The target was the molybdopterin synthase sulfur carrier subunit from an Acidiferrobacteraceae bacterium.

Target sequence: MDLKIKLVGRLKEYWNDGSSVEVTEGATVLDVLKQLNIPDEEAGMVAINDESVPRKERGIVKVVPGDSMTILPMVHGG

Starting nanobody, numbered sequentially along the chain: QVQLQESGGGLVQAGGSLRLSCAASGSISDDDAMGWYRQAPGKQREFVAISLEGKLFYAGSVKGRFTISRDNAKNTVYLQMNSLEPEDTAVYYCNVIQGYGAYWGQGTQVTVSA

A model of the two together, with the target as the first chain:
Amino acid sequence: MDLKIKLVGRLKEYWNDGSSVEVTEGATVLDVLKQLNIPDEEAGMVAINDESVPRKERGIVKVVPGDSMTILPMVHGG
Amino acid sequence: QVQLQESGGGLVQAGGSLRLSCAASGSISDDDAMGWYRQAPGKQREFVAISLEGKLFYAGSVKGRFTISRDNAKNTVYLQMNSLEPEDTAVYYCNVIQGYGAYWGQGTQVTVSA
Repeated sequence: MDLKIKLVGRLKEYWNDGSSVEVTEGATVLDVLKQLNIPDEEAGMVAINDESVPRKERGIVKVVPGDSMTILPMVHGG
Repeated sequence: QVQLQESGGGLVQAGGSLRLSCAASGSISDDDAMGWYRQAPGKQREFVAISLEGKLFYAGSVKGRFTISRDNAKNTVYLQMNSLEPEDTAVYYCNVIQGYGAYWGQGTQVTVSA
């Protein structure tokens, strides 16, 4: 299945904006991060469509056909 | 470089509403992520809502109750918080992600009493 991916900030070094990636049906958010070689700790916020996925649920929440995934970098207080 | 100033926090009863504002100095484009995080006592800072390229994203715990909006002419982002619950008590931080940088405001306290 194809999943639309949007990477923000420094994460754009892993993938182009608006690109699709082919993933296995039933893949979790964590599986997608692993496939893109994005360490879980470097993804500060991950959203499916317009709703963020809590870090503790990344290994449980699955993507489905037609989903878009948006990933923000881990941001440190400043 | 971006400087951020939050306002609008306070004490409110459960079920009440507050509106937070964050004014940004410097150059902000629609491609920059601009939004809100919060930190409750003893917890890590967590995502609340963000505006990016005309799209709006929410934490599941606030979706339907909180609304983020953005006024590009004023370089300002707002968070309308309705149906507030005691668990929403936190310091709310404005955040901008621009290029490789992340910029934070000083935070504004929101306290929701039962």

All structures and binding outcomes described here are computed predictions, with no affinity measurements behind them.

## Round 1: Lys55His

Lys55His, in the nanobody's CDR2, left predicted binding essentially unchanged. The lysine had no steady partner, whereas the histidine lay against the target's Asp50 and hydrogen-bonded to it. Nearby, however, the backbone hydrogen bond between nanobody Tyr58 and that same aspartate was lost, so the gain may have been offset. The starting design remained the running best.

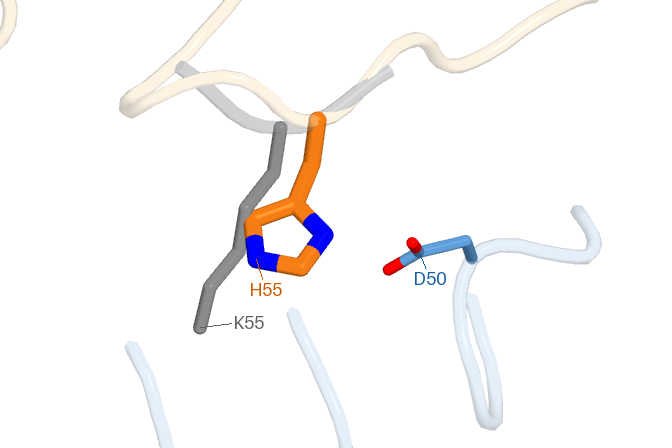
Lys55His beside target Asp50, with the old side chain in gray, the new one in orange and target residues in blue. Only one of the repeated predictions is pictured each time, with dashes for its possible hydrogen bonds; the discussion ignores those that don't recur across predictions.

## Round 2: Leu52Trp

With Leu52Trp, also in CDR2, the nanobody underperformed the running best in silico. Leucine had only grazed the target's strand residues Lys6, Val8 and Thr70, and tryptophan pressed against all of them. Yet nanobody Tyr58 lost its backbone hydrogen bonds to target Asp50 and Ser52, suggesting that the large ring fitted only at a cost to the rest of CDR2. Leucine was retained.

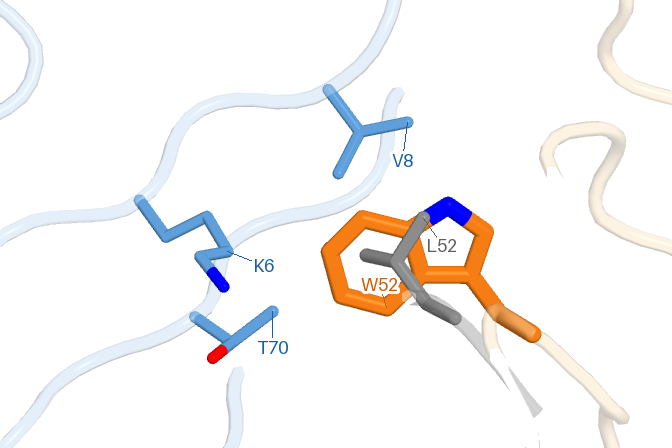
Leu52Trp with target Lys6, Val8 and Thr70.

## Round 3: Leu56Thr

The CDR2 substitution Leu56Thr made no appreciable difference to predicted binding. Both the hydrophobic leucine and the smaller, polar threonine had only marginal contact with target Asp50, and the rest of the interface was undisturbed. The substitution was not carried forward.

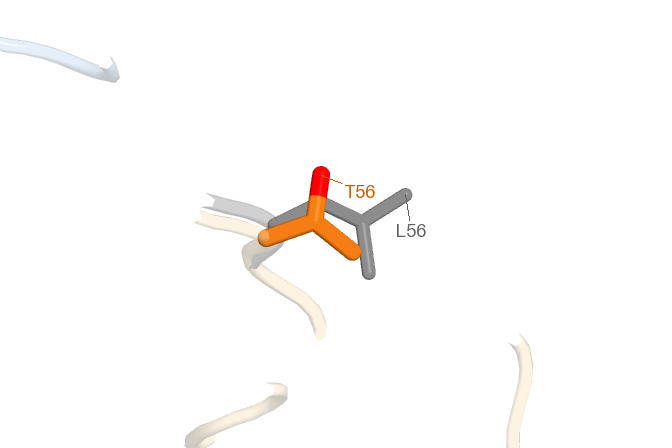
Leu56Thr, with no target residue close enough to be drawn.

## Round 4: Ile97Gln

Ile97Gln, in CDR3, came out level with the running best in the prediction. Isoleucine had rested on the target's hydrophobic Leu72, Pro73 and Val75. Glutamine kept Pro73 and reached Val8 but gave up the others. The nanobody framework may have compensated, since Phe47 now met target Leu72 and Arg45 met target Val75. Isoleucine stayed in place.

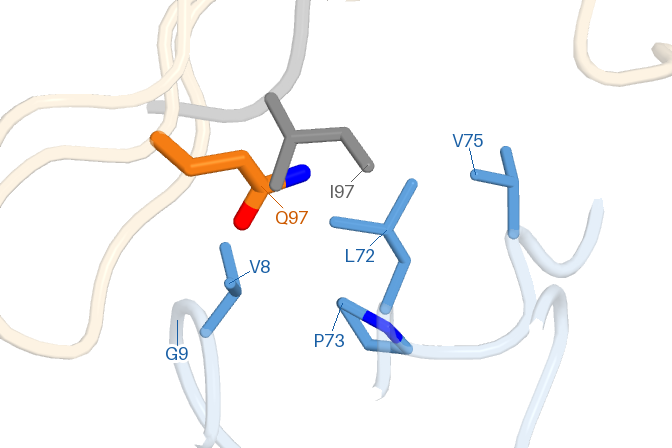
Ile97Gln with target Val8, Gly9, Leu72, Pro73 and Val75.

## Round 5: Phe57Met

Predicted binding was improved by Phe57Met in CDR2. Methionine preserved the phenylalanine's contacts with target Ala47, Asp50 and Thr70, dropping only Asn49. Elsewhere, nanobody Phe47 moved from target Ser52 to Leu72, nanobody Lys55 settled against target Asp50, and nanobody Tyr100 reached target Lys12.

The gain came even though nanobody Tyr58 lost its backbone pairing with target Asp50 and Ser52. A flexible, unbranched side chain may have suited this partly polar surface better than a rigid ring, although the contacts alone did not establish that. The Met57 design became the running best.

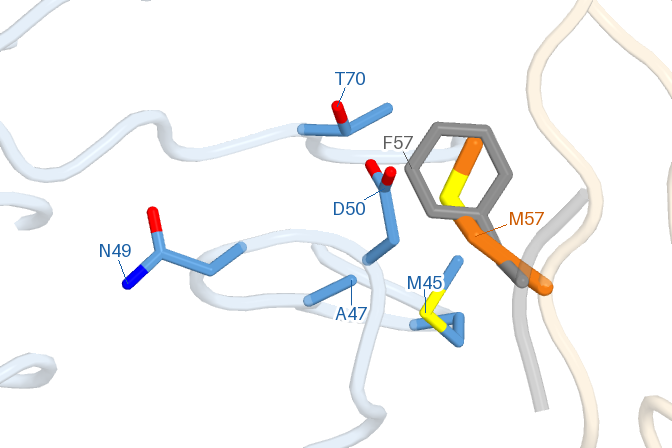
Phe57Met with target Met45, Ala47, Asn49, Asp50 and Thr70.

## Round 6: Tyr58Glu

Tyr58Glu, at the next CDR2 position, gave a poorer predicted binder than the running best. Tyrosine had still made a backbone-mediated hydrogen bond to target Ser52, a residue that glutamate merely brushed. The neighboring Met57 also lost its hold on target Ala47 and Thr70, and a new salt bridge from nanobody Lys55 to target Asp50 did not make up the difference. The tyrosine may have helped hold this segment in shape, and it was kept.

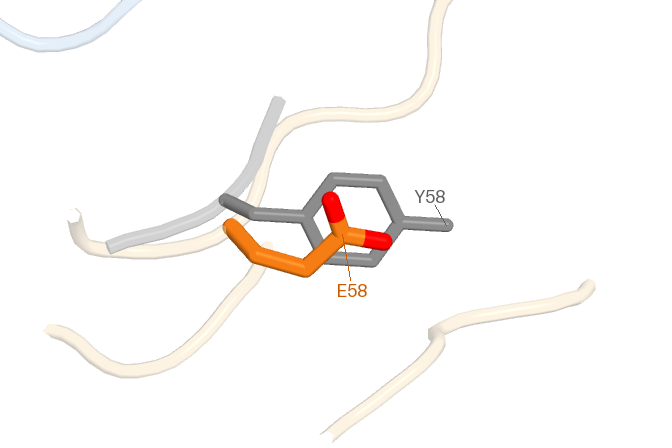
Tyr58Glu, with no target residue near enough to appear.

## Round 7: Leu56Thr

Leu56Thr was tried again, now beside Met57, and predicted binding was again unchanged. As before, neither side chain did more than skim target Asp50, so the new neighbor had apparently given this position no larger role. The running best stood.

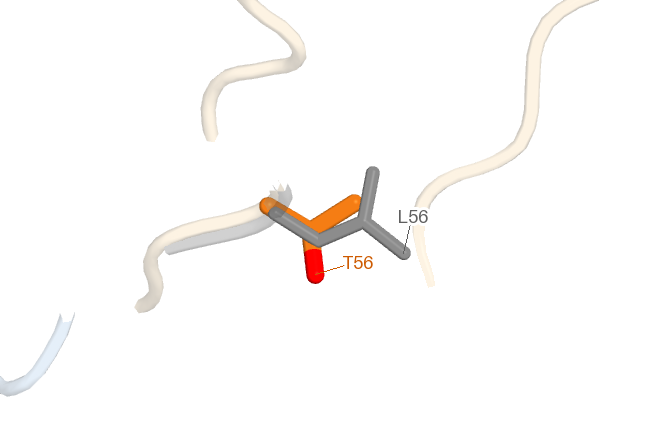
Leu56Thr, shown without target residues because none lies close enough.

## Round 8: Leu52Trp

In the Met57 background, Leu52Trp came out far behind in the prediction. Leucine now rested against target Lys6, and tryptophan extended that contact to Val8 and Thr70. At the same time, nanobody Met57 was parted from target Ala47 and Thr70, and nanobody Phe47 from target Leu72.

The indole ring may have competed with methionine for the space over Thr70. In both backgrounds, more contact at position 52 had come with losses elsewhere in CDR2, and the substitution was again set aside.

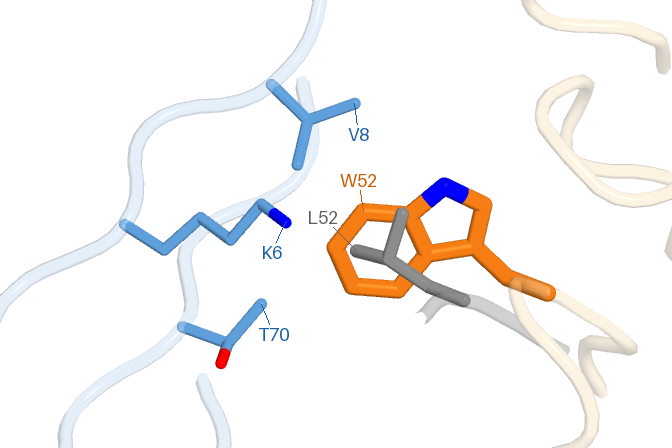
Leu52Trp alongside target Lys6, Val8 and Thr70.

## Round 9: Leu56Phe

Leu56Phe neither outperformed nor underperformed the running best in silico. The aromatic ring, like leucine, made only glancing contact with target Asp50. With a smaller polar residue and a larger hydrophobic one both neutral, this side chain appeared to lie outside the working interface. Leucine was left as it was.

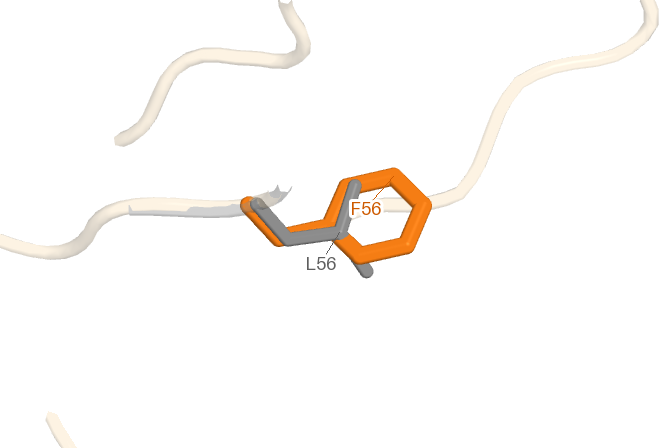
Leu56Phe, with no target residue within drawing range.

## Round 10: Ile97Leu

Predicted binding stayed about the same with Ile97Leu. In this running best, the CDR3 isoleucine had a steady contact only with target Val8, and leucine kept it while adding Pro73. So lightly engaged a position could plausibly accept either isomer. The substitution was not adopted.

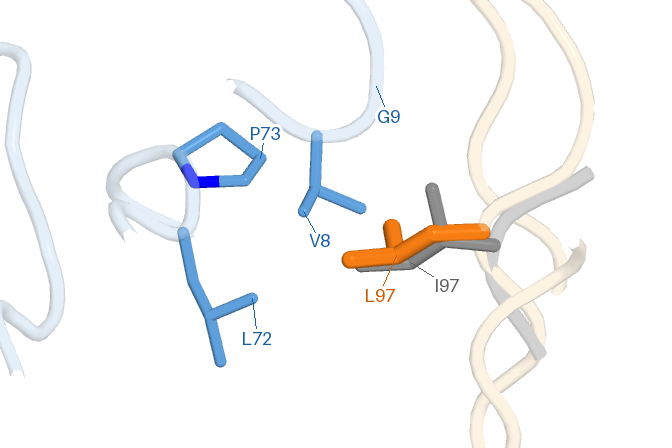
Ile97Leu with target Val8, Gly9, Leu72 and Pro73.

## Round 11: Gly99Trp

Gly99Trp, in CDR3, outperformed the running best in silico. Glycine, having no side chain, had scarcely reached target Gly9 and Lys12. Tryptophan lay against both, and its backbone hydrogen-bonded to that of target Arg10 in the adjoining helix. The exposed backbone of a glycine and the aliphatic stem of a lysine are both plausible resting places for a flat ring.

The whole pose also shifted. Nanobody Tyr58 recovered its backbone pairing with target Asp50 and Ser52, and nanobody Ile97 now spanned target Val8, Leu72, Pro73 and Val75. Nanobody Phe47 returned from target Leu72 to Ser52, while nanobody Tyr37 and Lys55 left target Val75 and Asp50, respectively. The benefit may therefore have come from reseating as well as from the ring itself. This design, carrying Met57 and Trp99, became the running best.

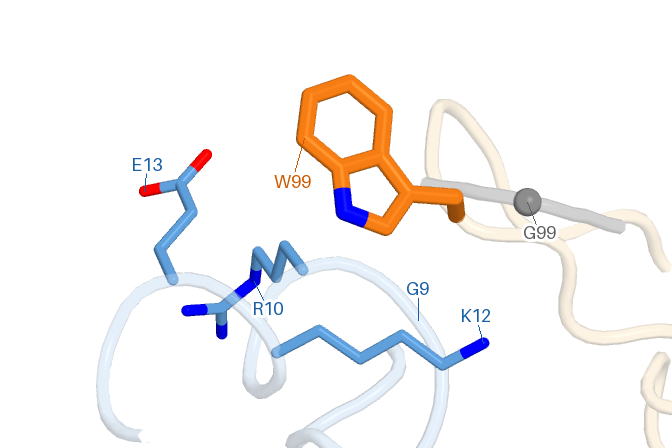
Gly99Trp with target Gly9, Arg10, Lys12 and Glu13.

## Round 12: Lys55His

When Lys55His was repeated in the Trp99 background, predicted binding was sharply reduced. Lysine had only grazed target Ser68, and histidine only grazed target Asp50, without the hydrogen bond seen in round 1. The salt bridge between nanobody framework Lys63 and target Asp50 disappeared. Removing a positive charge near this acidic loop may have contributed, but these modest contact changes did not fully explain so large a drop. Lysine was retained.

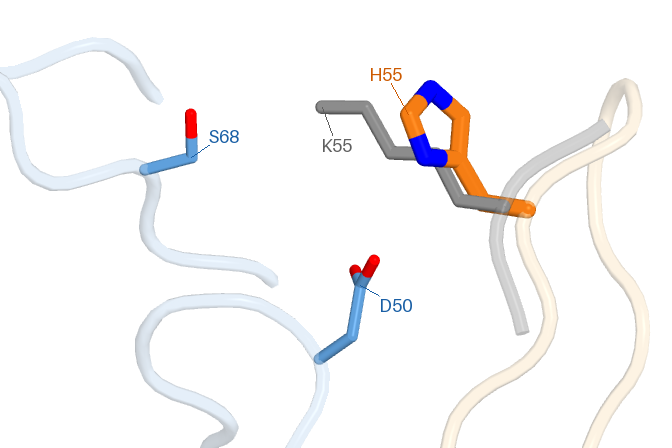
Lys55His with target Asp50 and Ser68.

## Round 13: Glu53Trp

The CDR2 substitution Glu53Trp came out behind the running best in the prediction. Glutamate had formed a salt bridge with target Lys6, whereas tryptophan found no steady partner. With no other contacts changing, loss of the charge pair was the likeliest cause, and the glutamate was kept.

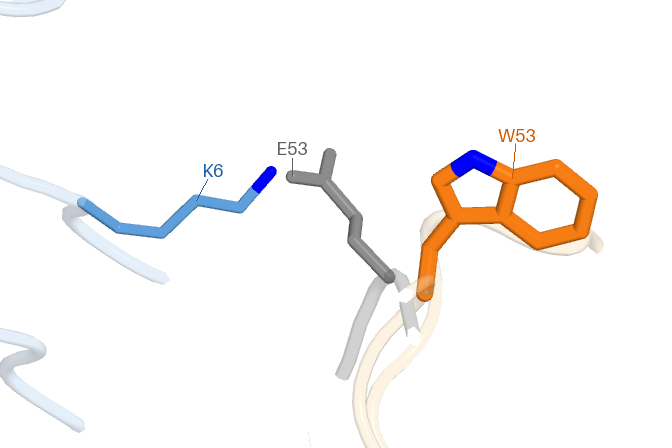
Glu53Trp with target Lys6.

## Round 14: Ile97Gln

With Trp99 present, Ile97Gln produced a much poorer predicted binder. Glutamine held on to target Val8 and Pro73 but lost isoleucine's contacts with Leu72 and Val75. Nanobody Tyr58 also lost its backbone pairing, and nanobody Tyr37, Phe47 and Lys55 resumed the contacts they had made before round 11. The arrangement that accompanied Trp99 thus seemed to depend on fuller coverage of this hydrophobic patch. The running best kept its isoleucine.

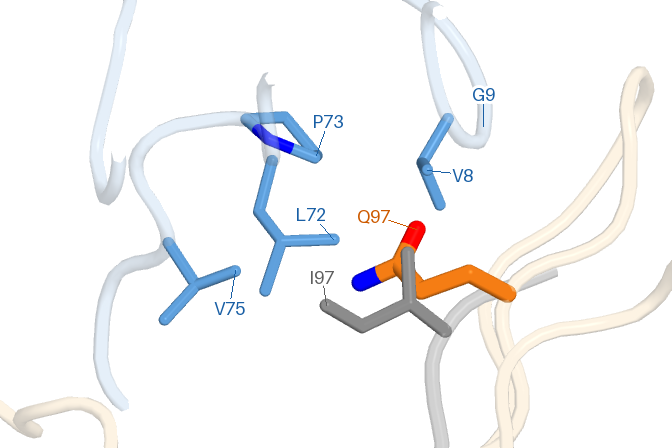
Ile97Gln among target Val8, Gly9, Leu72, Pro73 and Val75.

## Round 15: Ala33Met

Ala33Met, in CDR1, underperformed the running best in silico by a wide margin. Despite its length, methionine touched target Val8 and Leu72 as lightly as alanine had. Meanwhile nanobody Met57 lost target Ala47, and nanobody Tyr58 lost its backbone hydrogen bonds to target Asp50 and Ser52. The added bulk may have disturbed the seating of CDR2 while earning nothing itself, and alanine remained.

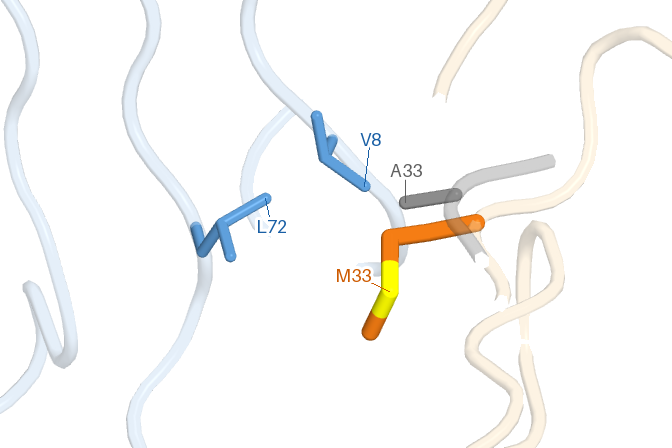
Ala33Met with target Val8 and Leu72.

## Round 16: Ile97Leu

Ile97Leu, applied to the Trp99 design, greatly reduced predicted binding. Like glutamine, leucine reached target Val8 and Pro73 but missed Leu72 and Val75, and the same changes followed elsewhere, including the loss of nanobody Tyr58's backbone pairing. Because leucine matches isoleucine in size and is also hydrophobic, polarity alone could not account for both results. The β-branched shape of isoleucine probably mattered once the shifted pose had engaged it fully. The substitution was discarded.

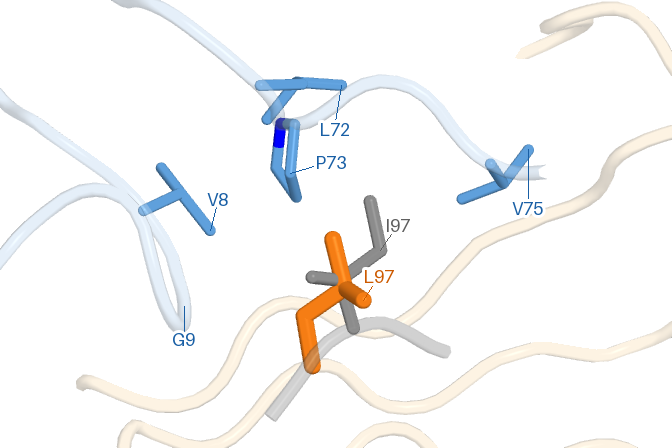
Ile97Leu with target Val8, Gly9, Leu72, Pro73 and Val75.

## Round 17: Tyr58Ala

Tyr58Ala fell far behind the running best in the prediction. The backbone hydrogen bonds to target Asp50 and Ser52 gave way to a faint contact with Ser52. Nanobody Phe47 also lost that serine, and nanobody Lys63 lost its salt bridge to target Asp50. Alanine has the same backbone groups as tyrosine, so the ring probably served to position them. This agreed with round 6, where glutamate had also fared worse, and tyrosine was retained.

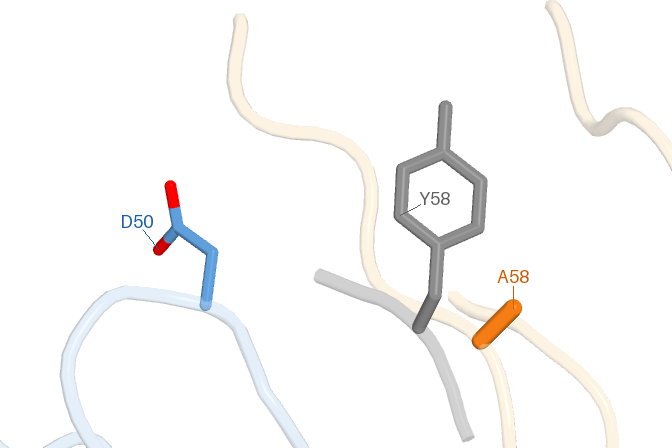
Tyr58Ala with target Asp50.

## The final design and the target's preferences

The overall best was the design from round 11, carrying Phe57Met/Gly99Trp. It was a far better predicted binder than the starting nanobody, although its modelled interface was only moderately confident.

Final sequence: QVQLQESGGGLVQAGGSLRLSCAASGSISDDDAMGWYRQAPGKQREFVAISLEGKLMYAGSVKGRFTISRDNAKNTVYLQMNSLEPEDTAVYYCNVIQWYGAYWGQGTQVTVSA

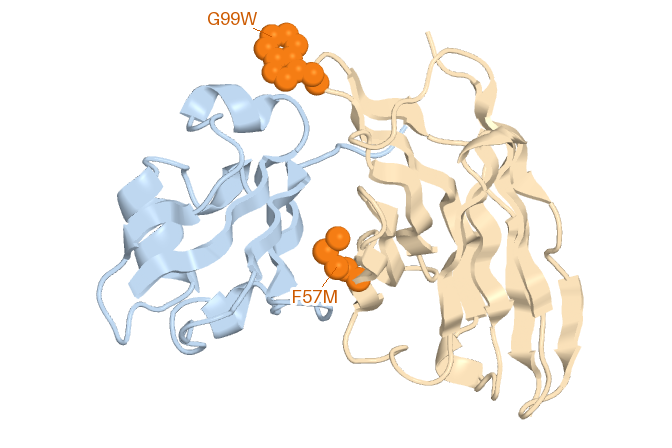
The final complex, with the target in pale blue, the nanobody in pale orange and the side chains that differ from the start as orange spheres.

The predictions favored close coverage of the target's hydrophobic Val8, Leu72, Pro73 and Val75, with isoleucine specifically at nanobody position 97. Nanobody Ile50, Ala102 and Trp104 added to that coverage, the last extending to target His76 and Gly77, though none of these was varied. Beside the patch, target Gly9 and Lys12 suited a large aromatic residue at nanobody position 99.

In CDR2, the predictions favored a flexible methionine at 57 over target Ala47, Asp50 and Thr70, and a tyrosine at 58 with its backbone paired to target Asp50 and Ser52. They also favored complementary charges, most clearly nanobody Glu53 against target Lys6. The final model added salt bridges from nanobody Asp31 to target Lys12 and from nanobody Lys63 to target Asp50 and Glu51.

Nanobody position 56 tolerated both replacements tried. The changes to avoid, according to the predictions, were extra bulk at 33 or 52, loss of the acid at 53 or the ring at 58 and, once Trp99 was present, histidine at 55 or glutamine or leucine at 97. Those last substitutions had looked neutral earlier, so tolerance seen in one pose was no guarantee of tolerance in the next.